The target is the 2'-5' RNA ligase from Deinococcus, with this sequence: MTNGPLYGLVAWPCPELDGWLRALQARLNVRAYGEPHLNLRAPFPADVPEETLVHDLRALLSGVPAFEVHVSGWRYFPGIVFLECTLGPDLAALHDHVLALPSAPPQPYDQKAYIPHLTLALGVLPWAQPTLEATLAPLVPPVQHFEVSALSLTVEAGGEVREVHTFPLTAPTPHPH

The starting design is a 76-residue minibinder: MSSREMTDLISSSDEDEILEAFEEAMEEGADEGDADGAADFFDLALIFKPALILDPRFEELARRLMALQEEIARRQ

Co-folded model of the target and the binder:
């Protein structure tokens, strides 16, 4: 059932955004689940061997072009803060494409709207949240968008997250215009 | 309830069932004077279903969790 490891298919933020989010987490003494990342779909189980999952993902992602993620701003909710990203048609289509993975079909939790985001903080306590929000409100990320040229499969087991494989995406026209 | 049991419940539930389970976890936390279980459930629900932030019922329960956390902290 769901006794096996939990997988993620993620886009990593560009180095500038990654470093900024990590520095901000350290400065504010907040934590999220794992390293800064954008999930292409919710974390998911798979009943197949990891090698089979990698093979199926390689096939599924074959020919998928690199795309841009656009940051839309901070999103605040009781107990959580994240950097919301724009759900454009390319990202929405990729999300649906990833849900078509035969070895990890959609789960009941995948039936709702997809909100692309990078979590800054989970488990924010009520007495800390007003100061956190006030601190974050004037802060603008160092970039307003970043290119995703690869996706990574991650696995979580026993509290440890391991990067299993990285799938390159098809590059757009490579040279200058 | 363990993290794995919470994950299994969330994975197999619609939004109404998640809201009911969250409220039950909060009631248990209030009875026990310990909101950690409800807070863990909340975090896991958002990891799997971020779209819950769009449901006003979920936002209300989230605010009730924060109030519970404050009440418990005052008692200590």
């Amino acid at each position: 059932m769901t006794n096996g490891p939990l997988y993620g298919l993620v886009a990593w933020p560009c180095p500038e955004l990654d470093g900024w989010l990590r520095a901000l987490q350290a400065r504010l003494n907040v934590r999220a689940y794992g390293e800064p990342h954008l999930n292409l779909r919710a974390p998911f189980p798979a009943d197949v061997p990891e090698e089979t999952l990698v093979h199926d993902l390689r096939a599924l992602l074959s020919g998928v072009p690199a795309f841009e993620v656009h940051v839309s701003g901070w999103r605040y909710f009781p107990g959580i803060v994240f950097l919301e990203c724009t759900l454009g048609p390319d990202l929405a289509a990729l999300h649906d494409h990833v849900l078509a993975l035969p070895s990890a079909p959609p789960q009941p939790y995948d039936q709702k709207a997809y909100i692309p985001h990078l979590t800054l903080a989970l488990g924010v306590l009520p007495w800390a949240q007003p100061t956190l929000e006030a601190t974050l409100a004037p802060l603008v990320p160092p970039v307003q968008h970043f290119e995703v040229s690869a996706l990574s499969l991650t696995v979580e087991a026993g509290g440890e997250v391991r990067e299993v494989h990285t799938f390159p995406l098809t590059a757009p026209t490579p040279h200058p215009h | 309830m363990s993290s794995r049991e919470m994950t299994d419940l969330i994975s197999s539930s619609d939004e109404d069932e998640i809201l009911e389970a969250f409220e039950e976890a909060m009631e248990e936390g209030a009875d026990e004077g310990d909101a950690d279980g409800a807070a863990d459930f909340f975090d896991l629900a958002l990891i799997f279903k971020p779209a819950l932030i769009l449901d006003p019922r979920f936002e209300e329960l989230a605010r009730r969790l924060m109030a519970l956390q404050e009440e418990i902290a005052r008692r200590q």

Every structure and binding outcome here is a computed prediction, not a measurement.

We begin with three edits to the binder, D43->I, I47->V and E59->D, and predicted affinity falls sharply. In the parent sequence, meaning the best design so far, I47 on helix 3 rests against the target's Y33, P43 and L122. Binder D43 grazes target L122 and G123, and E59 lies against target F77. Shortening 47 and 59 may loosen the fit, but the mutant cannot be placed reliably on the target, and no single edit can be blamed.

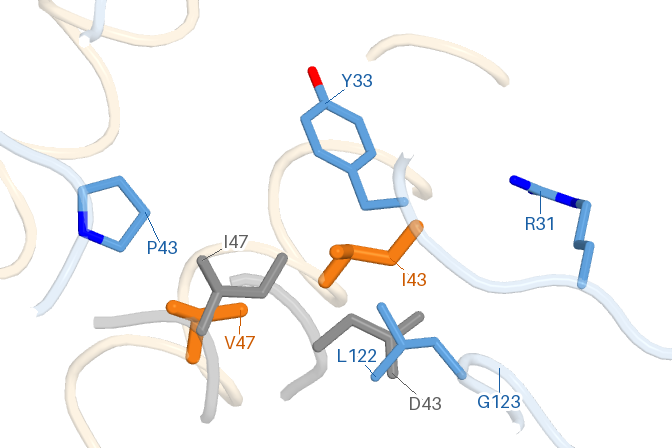
I47->V and D43->I near target Y33, P43, L122 and G123, with old side chains gray, new ones orange and target residues blue. Only one of the repeated predictions is pictured each time, with dashes for its possible hydrogen bonds; some don't hold up in repeat predictions, and the text doesn't count them.

Next come F42->D and F58->Y, which bring a large fall in predicted affinity and leave no dependable model of the complex. Both original rings touch target F77, and F42 also covers target P78 and G79. A charge or an added hydroxyl could be costly to bury on such a nonpolar surface.

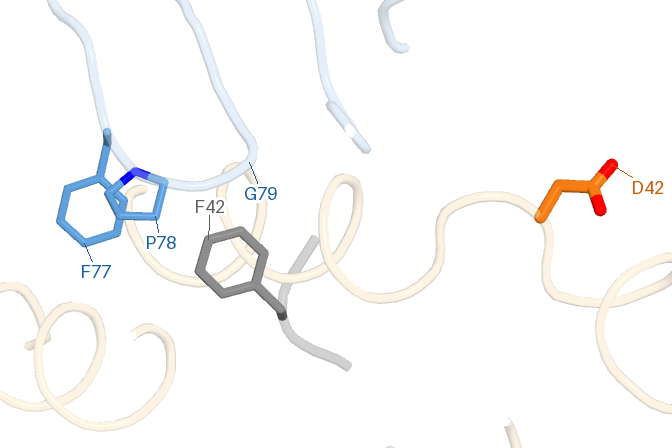
F42->D laid onto the parent's pose, beside target F77, P78 and G79.

With E59->W, M66->G and E70->I, all on helix 5, predicted affinity falls steeply. In the parent, E59 meets target F77, M66 spans target P78, P126 and Q129, and E70 reaches target P126 and W127. The new contacts are uncertain. Glycine removes a side chain and tends to destabilize helices, though either companion edit could also hurt.

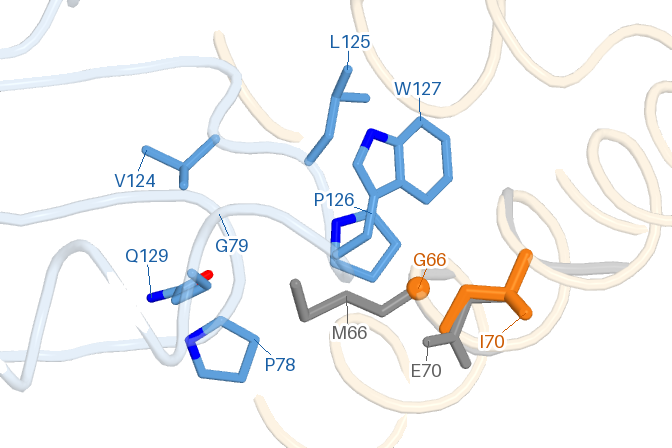
M66->G and E70->I overlaid on the parent's pose, near target P78, P126, W127 and Q129.

Now take A62->L alone: predicted affinity falls a long way. The alanine sits on helix 5 against target F77 and P78, while the leucine mutant finds no convincing bound position. Probably the helix runs so close to the target here that a methyl group fits and a branched chain does not.

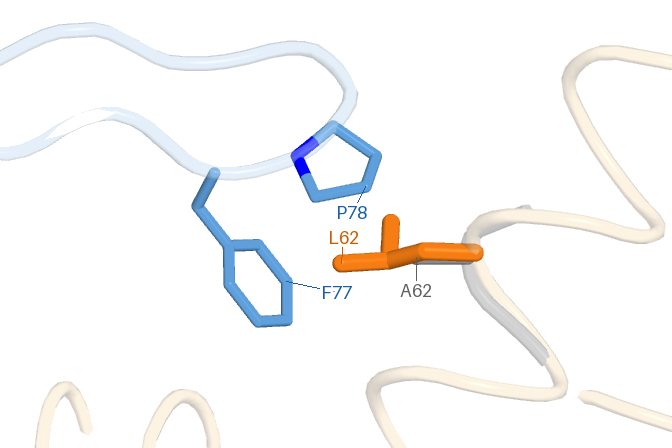
A62->L placed on the parent's pose, next to target F77 and P78.

The mutant carrying F48->H and R63->E falls far below the parent in predicted affinity. F48 on helix 3 nestles among target L6, P43 and Y109, and R63 on helix 5 leans on target P78. Histidine is smaller and more polar than phenylalanine, and glutamate reverses a charge. Either could matter, and there is no trustworthy complex to inspect.

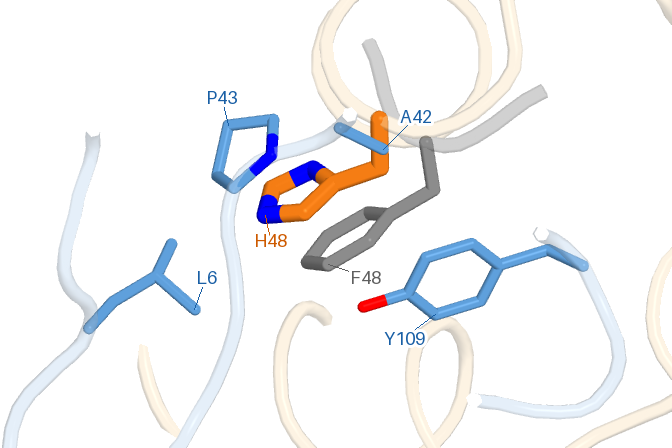
F48->H among target L6, A42, P43 and Y109.

On helix 1, S11->L makes predicted affinity rise sharply. The serine touches target Y109, whereas the leucine reaches target P45, plausibly burying more nonpolar surface. Binder E15 and L52 also settle against target Y109, although E15 stops packing against target K112 and E70 leaves target W127. This mutant becomes the parent sequence.

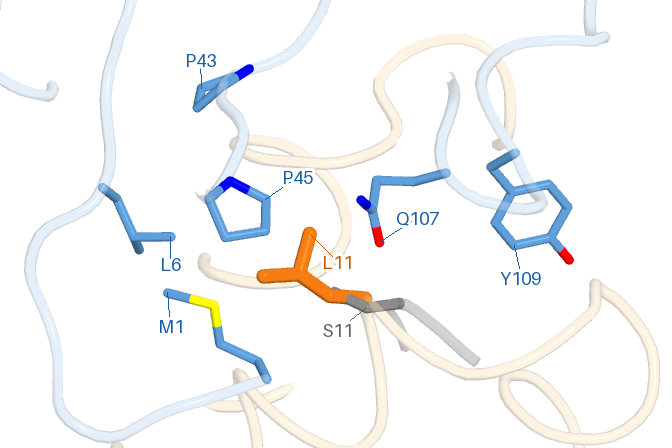
S11->L near target L6, P43, P45 and Y109.

Add I53->E and A62->S, and predicted affinity falls heavily, with the binding geometry unresolved. I53 on helix 4 fits against target F77, F82 and I115, a greasy cluster likely to disfavor a carboxylate. Serine at 62 would also bring a hydroxyl up to target F77 and P78.

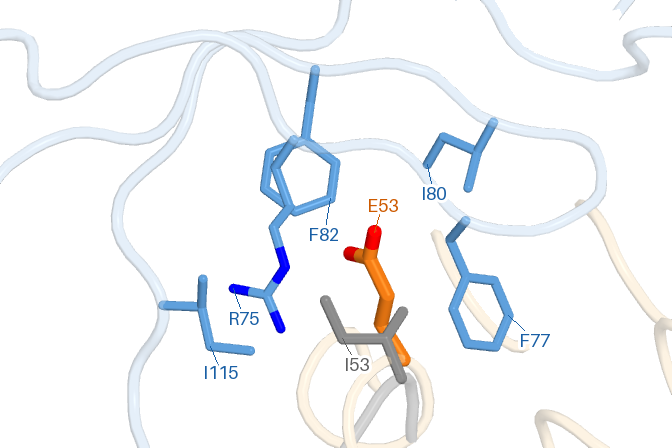
I53->E superimposed on the parent's pose, among target R75, F77, F82 and I115.

For S12->W, P50->Y and Q69->F, the result is a steep fall in predicted affinity. In the parent, S12 has no lasting target contact, P50 touches target H117, and Q69 touches target P126. Large rings may crowd the interface, or losing proline may alter the start of helix 4, but the mutant's placement is too uncertain to tell.

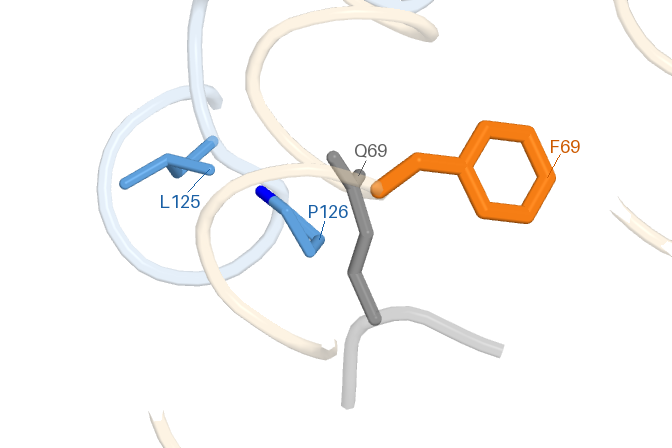
Q69->F laid onto the parent's pose, beside target L125 and P126.

Together, F48->Y, I53->F and L54->V make predicted affinity fall greatly. The original F48 contacts target L6 and P43, I53 contacts target F77, F82 and I115, and L54 shares target I115. No reliable complex emerges. Since the replacements remain largely hydrophobic, shape probably matters at one or more of these sites.

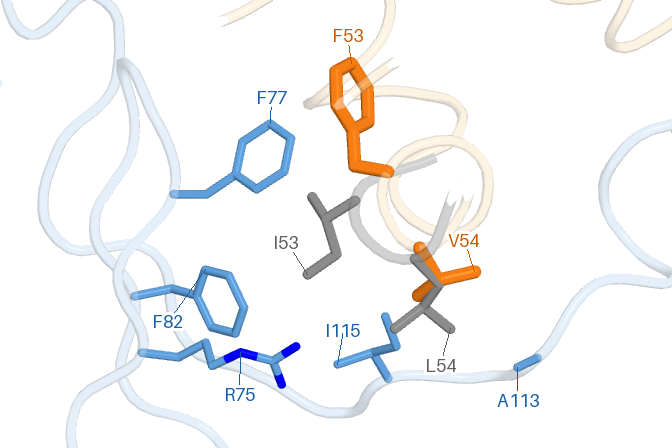
I53->F and L54->V overlaid on the parent's pose, near target F77, F82 and I115.

Within helix 4, P50->M and L54->P produce a large fall in predicted affinity. P50 lies against target H117 and L54 against target I115, while the contacts of their replacements cannot be established. Proline suits the start of a helix but breaks backbone hydrogen bonding further in, so this segment may be distorted.

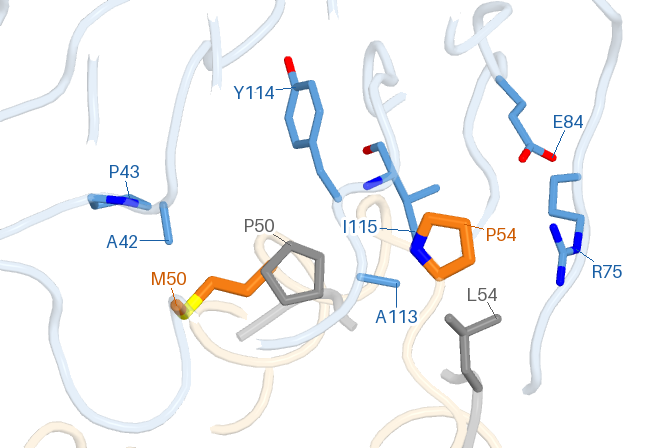
L54->P and P50->M on the parent's pose, with target P43, R75, A113 and I115.

Under D8->E, K49->F and R75->E, predicted affinity rises. In the loop after helix 3, K49 touches target Y109, and F49 touches both target Y109 and K112. The ring may pack better, and removing a positive charge near target K112 may help. Binder I10, L11 and F48 gain contact with target Y109 as E15 and L52 lose it.

Position 8 trades contact with target M1 for a faint brush with target T2 and N3, and binder position 75 makes no persistent contact in either form. The credit cannot be divided, and all three edits enter the parent sequence.

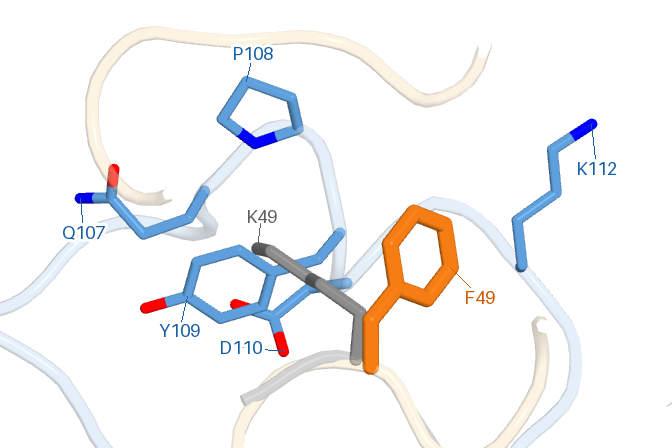
K49->F beside target P108, Y109 and K112.

After the single edit E59->M, predicted affinity falls sharply. Methionine keeps the glutamate's contact with target F77 and adds target P78, so the local contacts do not explain it. The cost may lie elsewhere: despite some gains, binder F42, I10 and I53 lose contact with target F77, Y109 and R75, respectively.

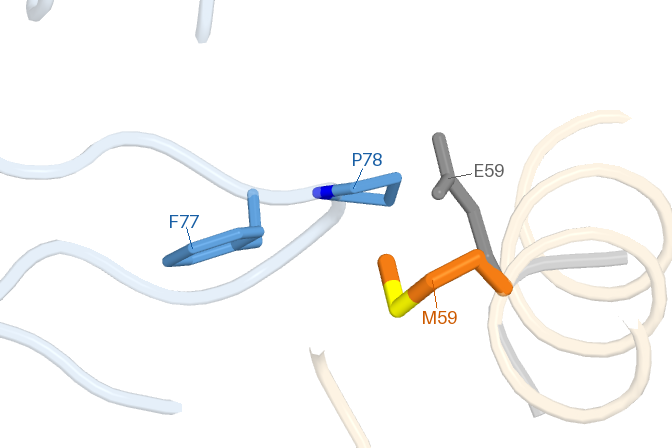
E59->M next to target F77 and P78.

F49->D leaves predicted affinity about level. Aspartate still touches target Y109 and K112 and forms a salt bridge with that lysine, which may compensate for the missing ring. Both residues also lack the original positive charge, so this site does not appear to demand an aromatic. The parent keeps F49.

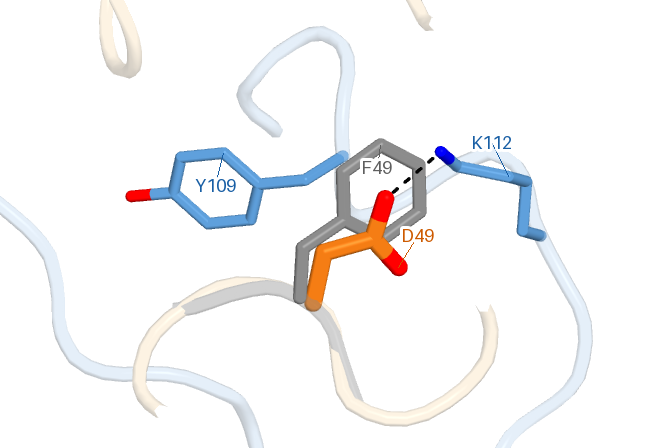
F49->D with target Y109 and K112.

On helix 3, we pair F42->L with L46->F, and predicted affinity rises. L46 touches only target I80, but F46 also reaches target F82, H117 and L122. Position 42 gives up target F77, P78 and G79 for I80, and binder M66 picks up target G79. The relocated ring seems to cover the target's strands more fully, although neither edit is tested alone. Both join the parent sequence.

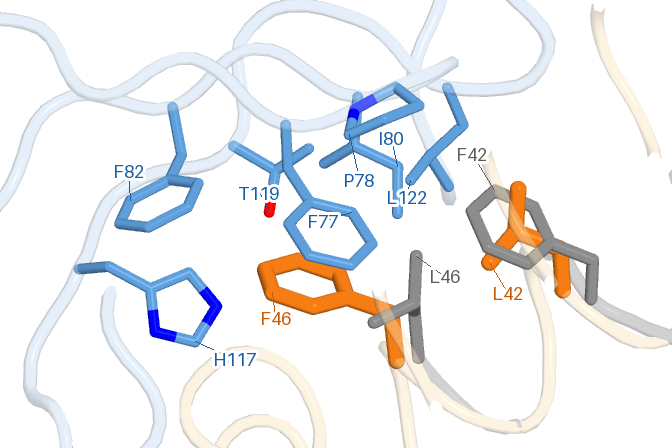
L46->F and F42->L among target F77, I80, F82, H117 and L122.

With E8->D and D43->N, predicted affinity hardly moves, and neither is kept. D8 sits more firmly against target T2, to no evident benefit. Like the aspartate, N43 rests on target L122 and hydrogen bonds to the backbone of target G123, suggesting that the charge is dispensable.

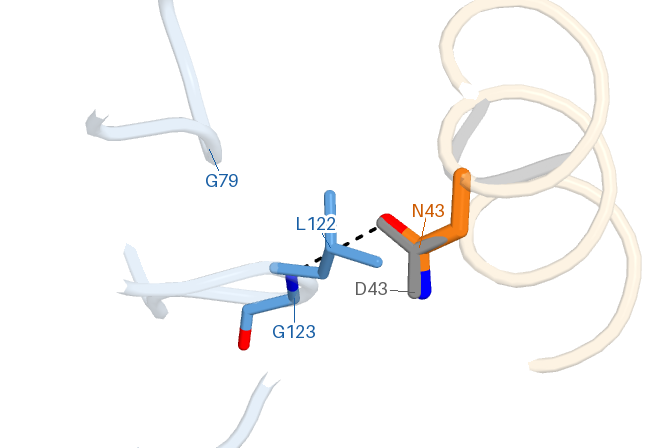
D43->N near target G79, L122 and G123.

The M66->L mutant roughly matches the parent in predicted affinity. Leucine loses target G79 but holds target P78 and P126, so nonpolar contact with the prolines may be enough. Methionine stays.

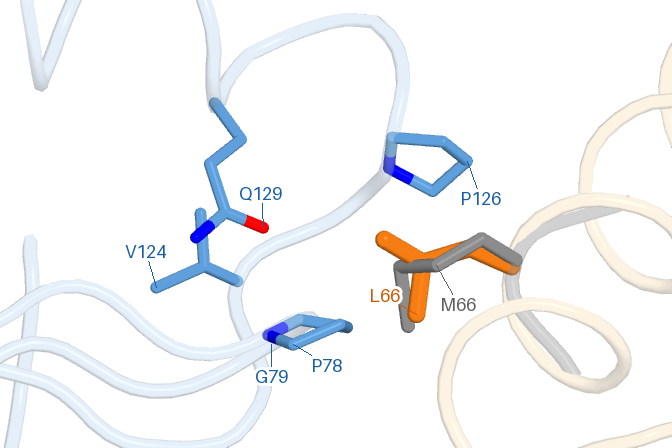
M66->L beside target P78, G79 and P126.

Combine D43->N, L54->E and R63->K, and predicted affinity holds about steady. N43 preserves the hydrogen bond to target G123. Position 54 exchanges packing against target I115 for a salt bridge with target R75, which binder I53 now touches too, while K63 only skims target P78. Gains and losses may cancel, and the parent is retained.

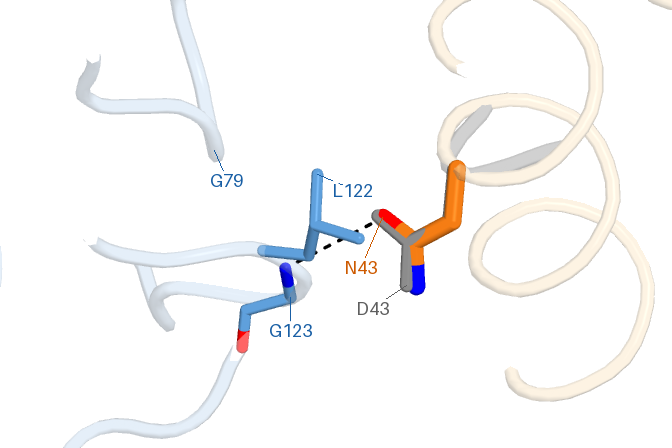
D43->N with target G79, L122 and G123.

On helix 5, E70->F leaves predicted affinity essentially unchanged. Glutamate touches target P126, and phenylalanine adds target W127. The extra contact may be too exposed to contribute much, and the edit is not carried forward.

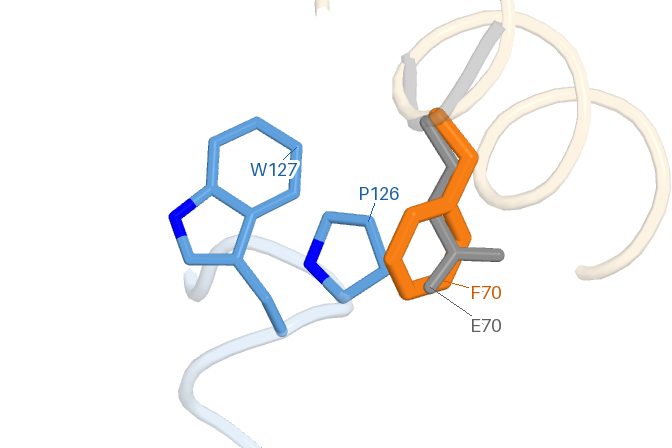
E70->F next to target P126 and W127.

The best design overall therefore carries D8->E, S11->L, F42->L, L46->F, K49->F and R75->E. Its predicted affinity is far above that of the start, and its interface is modelled with confidence. Its sequence is: MSSREMTELILSSDEDEILEAFEEAMEEGADEGDADGAADFLDLAFIFFPALILDPRFEELARRLMALQEEIAREQ

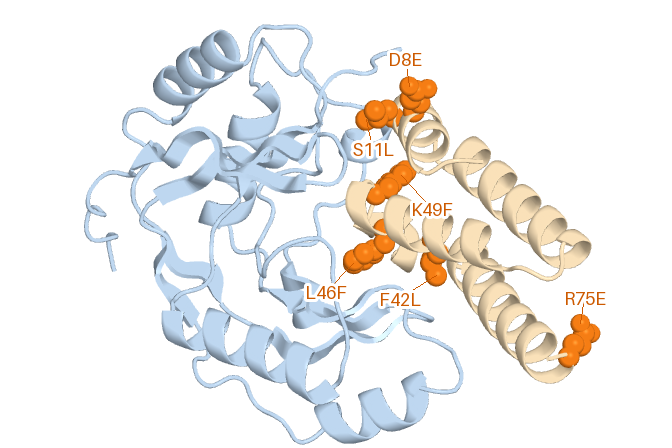
The whole final complex, with the target pale blue, the binder pale orange and side chains that differ from the start as orange spheres.

So what does this target want from a binder? The predictions favor a broad, closely fitted hydrophobic face. Binder L11 and F48 cover the patch formed by target L6, P43, P45 and Y109, with I47 alongside. F46, paired with L42, covers the target's strands around I80, F82, H117 and L122. Binder I53, F58 and a small A62 surround target F77, and methionine or leucine at 66 bridges target P78 and P126.

Polar side chains are accommodated where they have partners: aspartate or asparagine at 43 for the backbone of target G123, and aspartate as an alternative to phenylalanine at 49, beside target K112.

The predictions argue most directly against leucine at 62 and methionine in place of E59. Less certainly, because the edits come in groups, they discourage acidic residues at 42 and 53, more polar rings at 48, proline at 54 and glycine at 66. An added hydrophobic contact does not by itself make predicted affinity rise.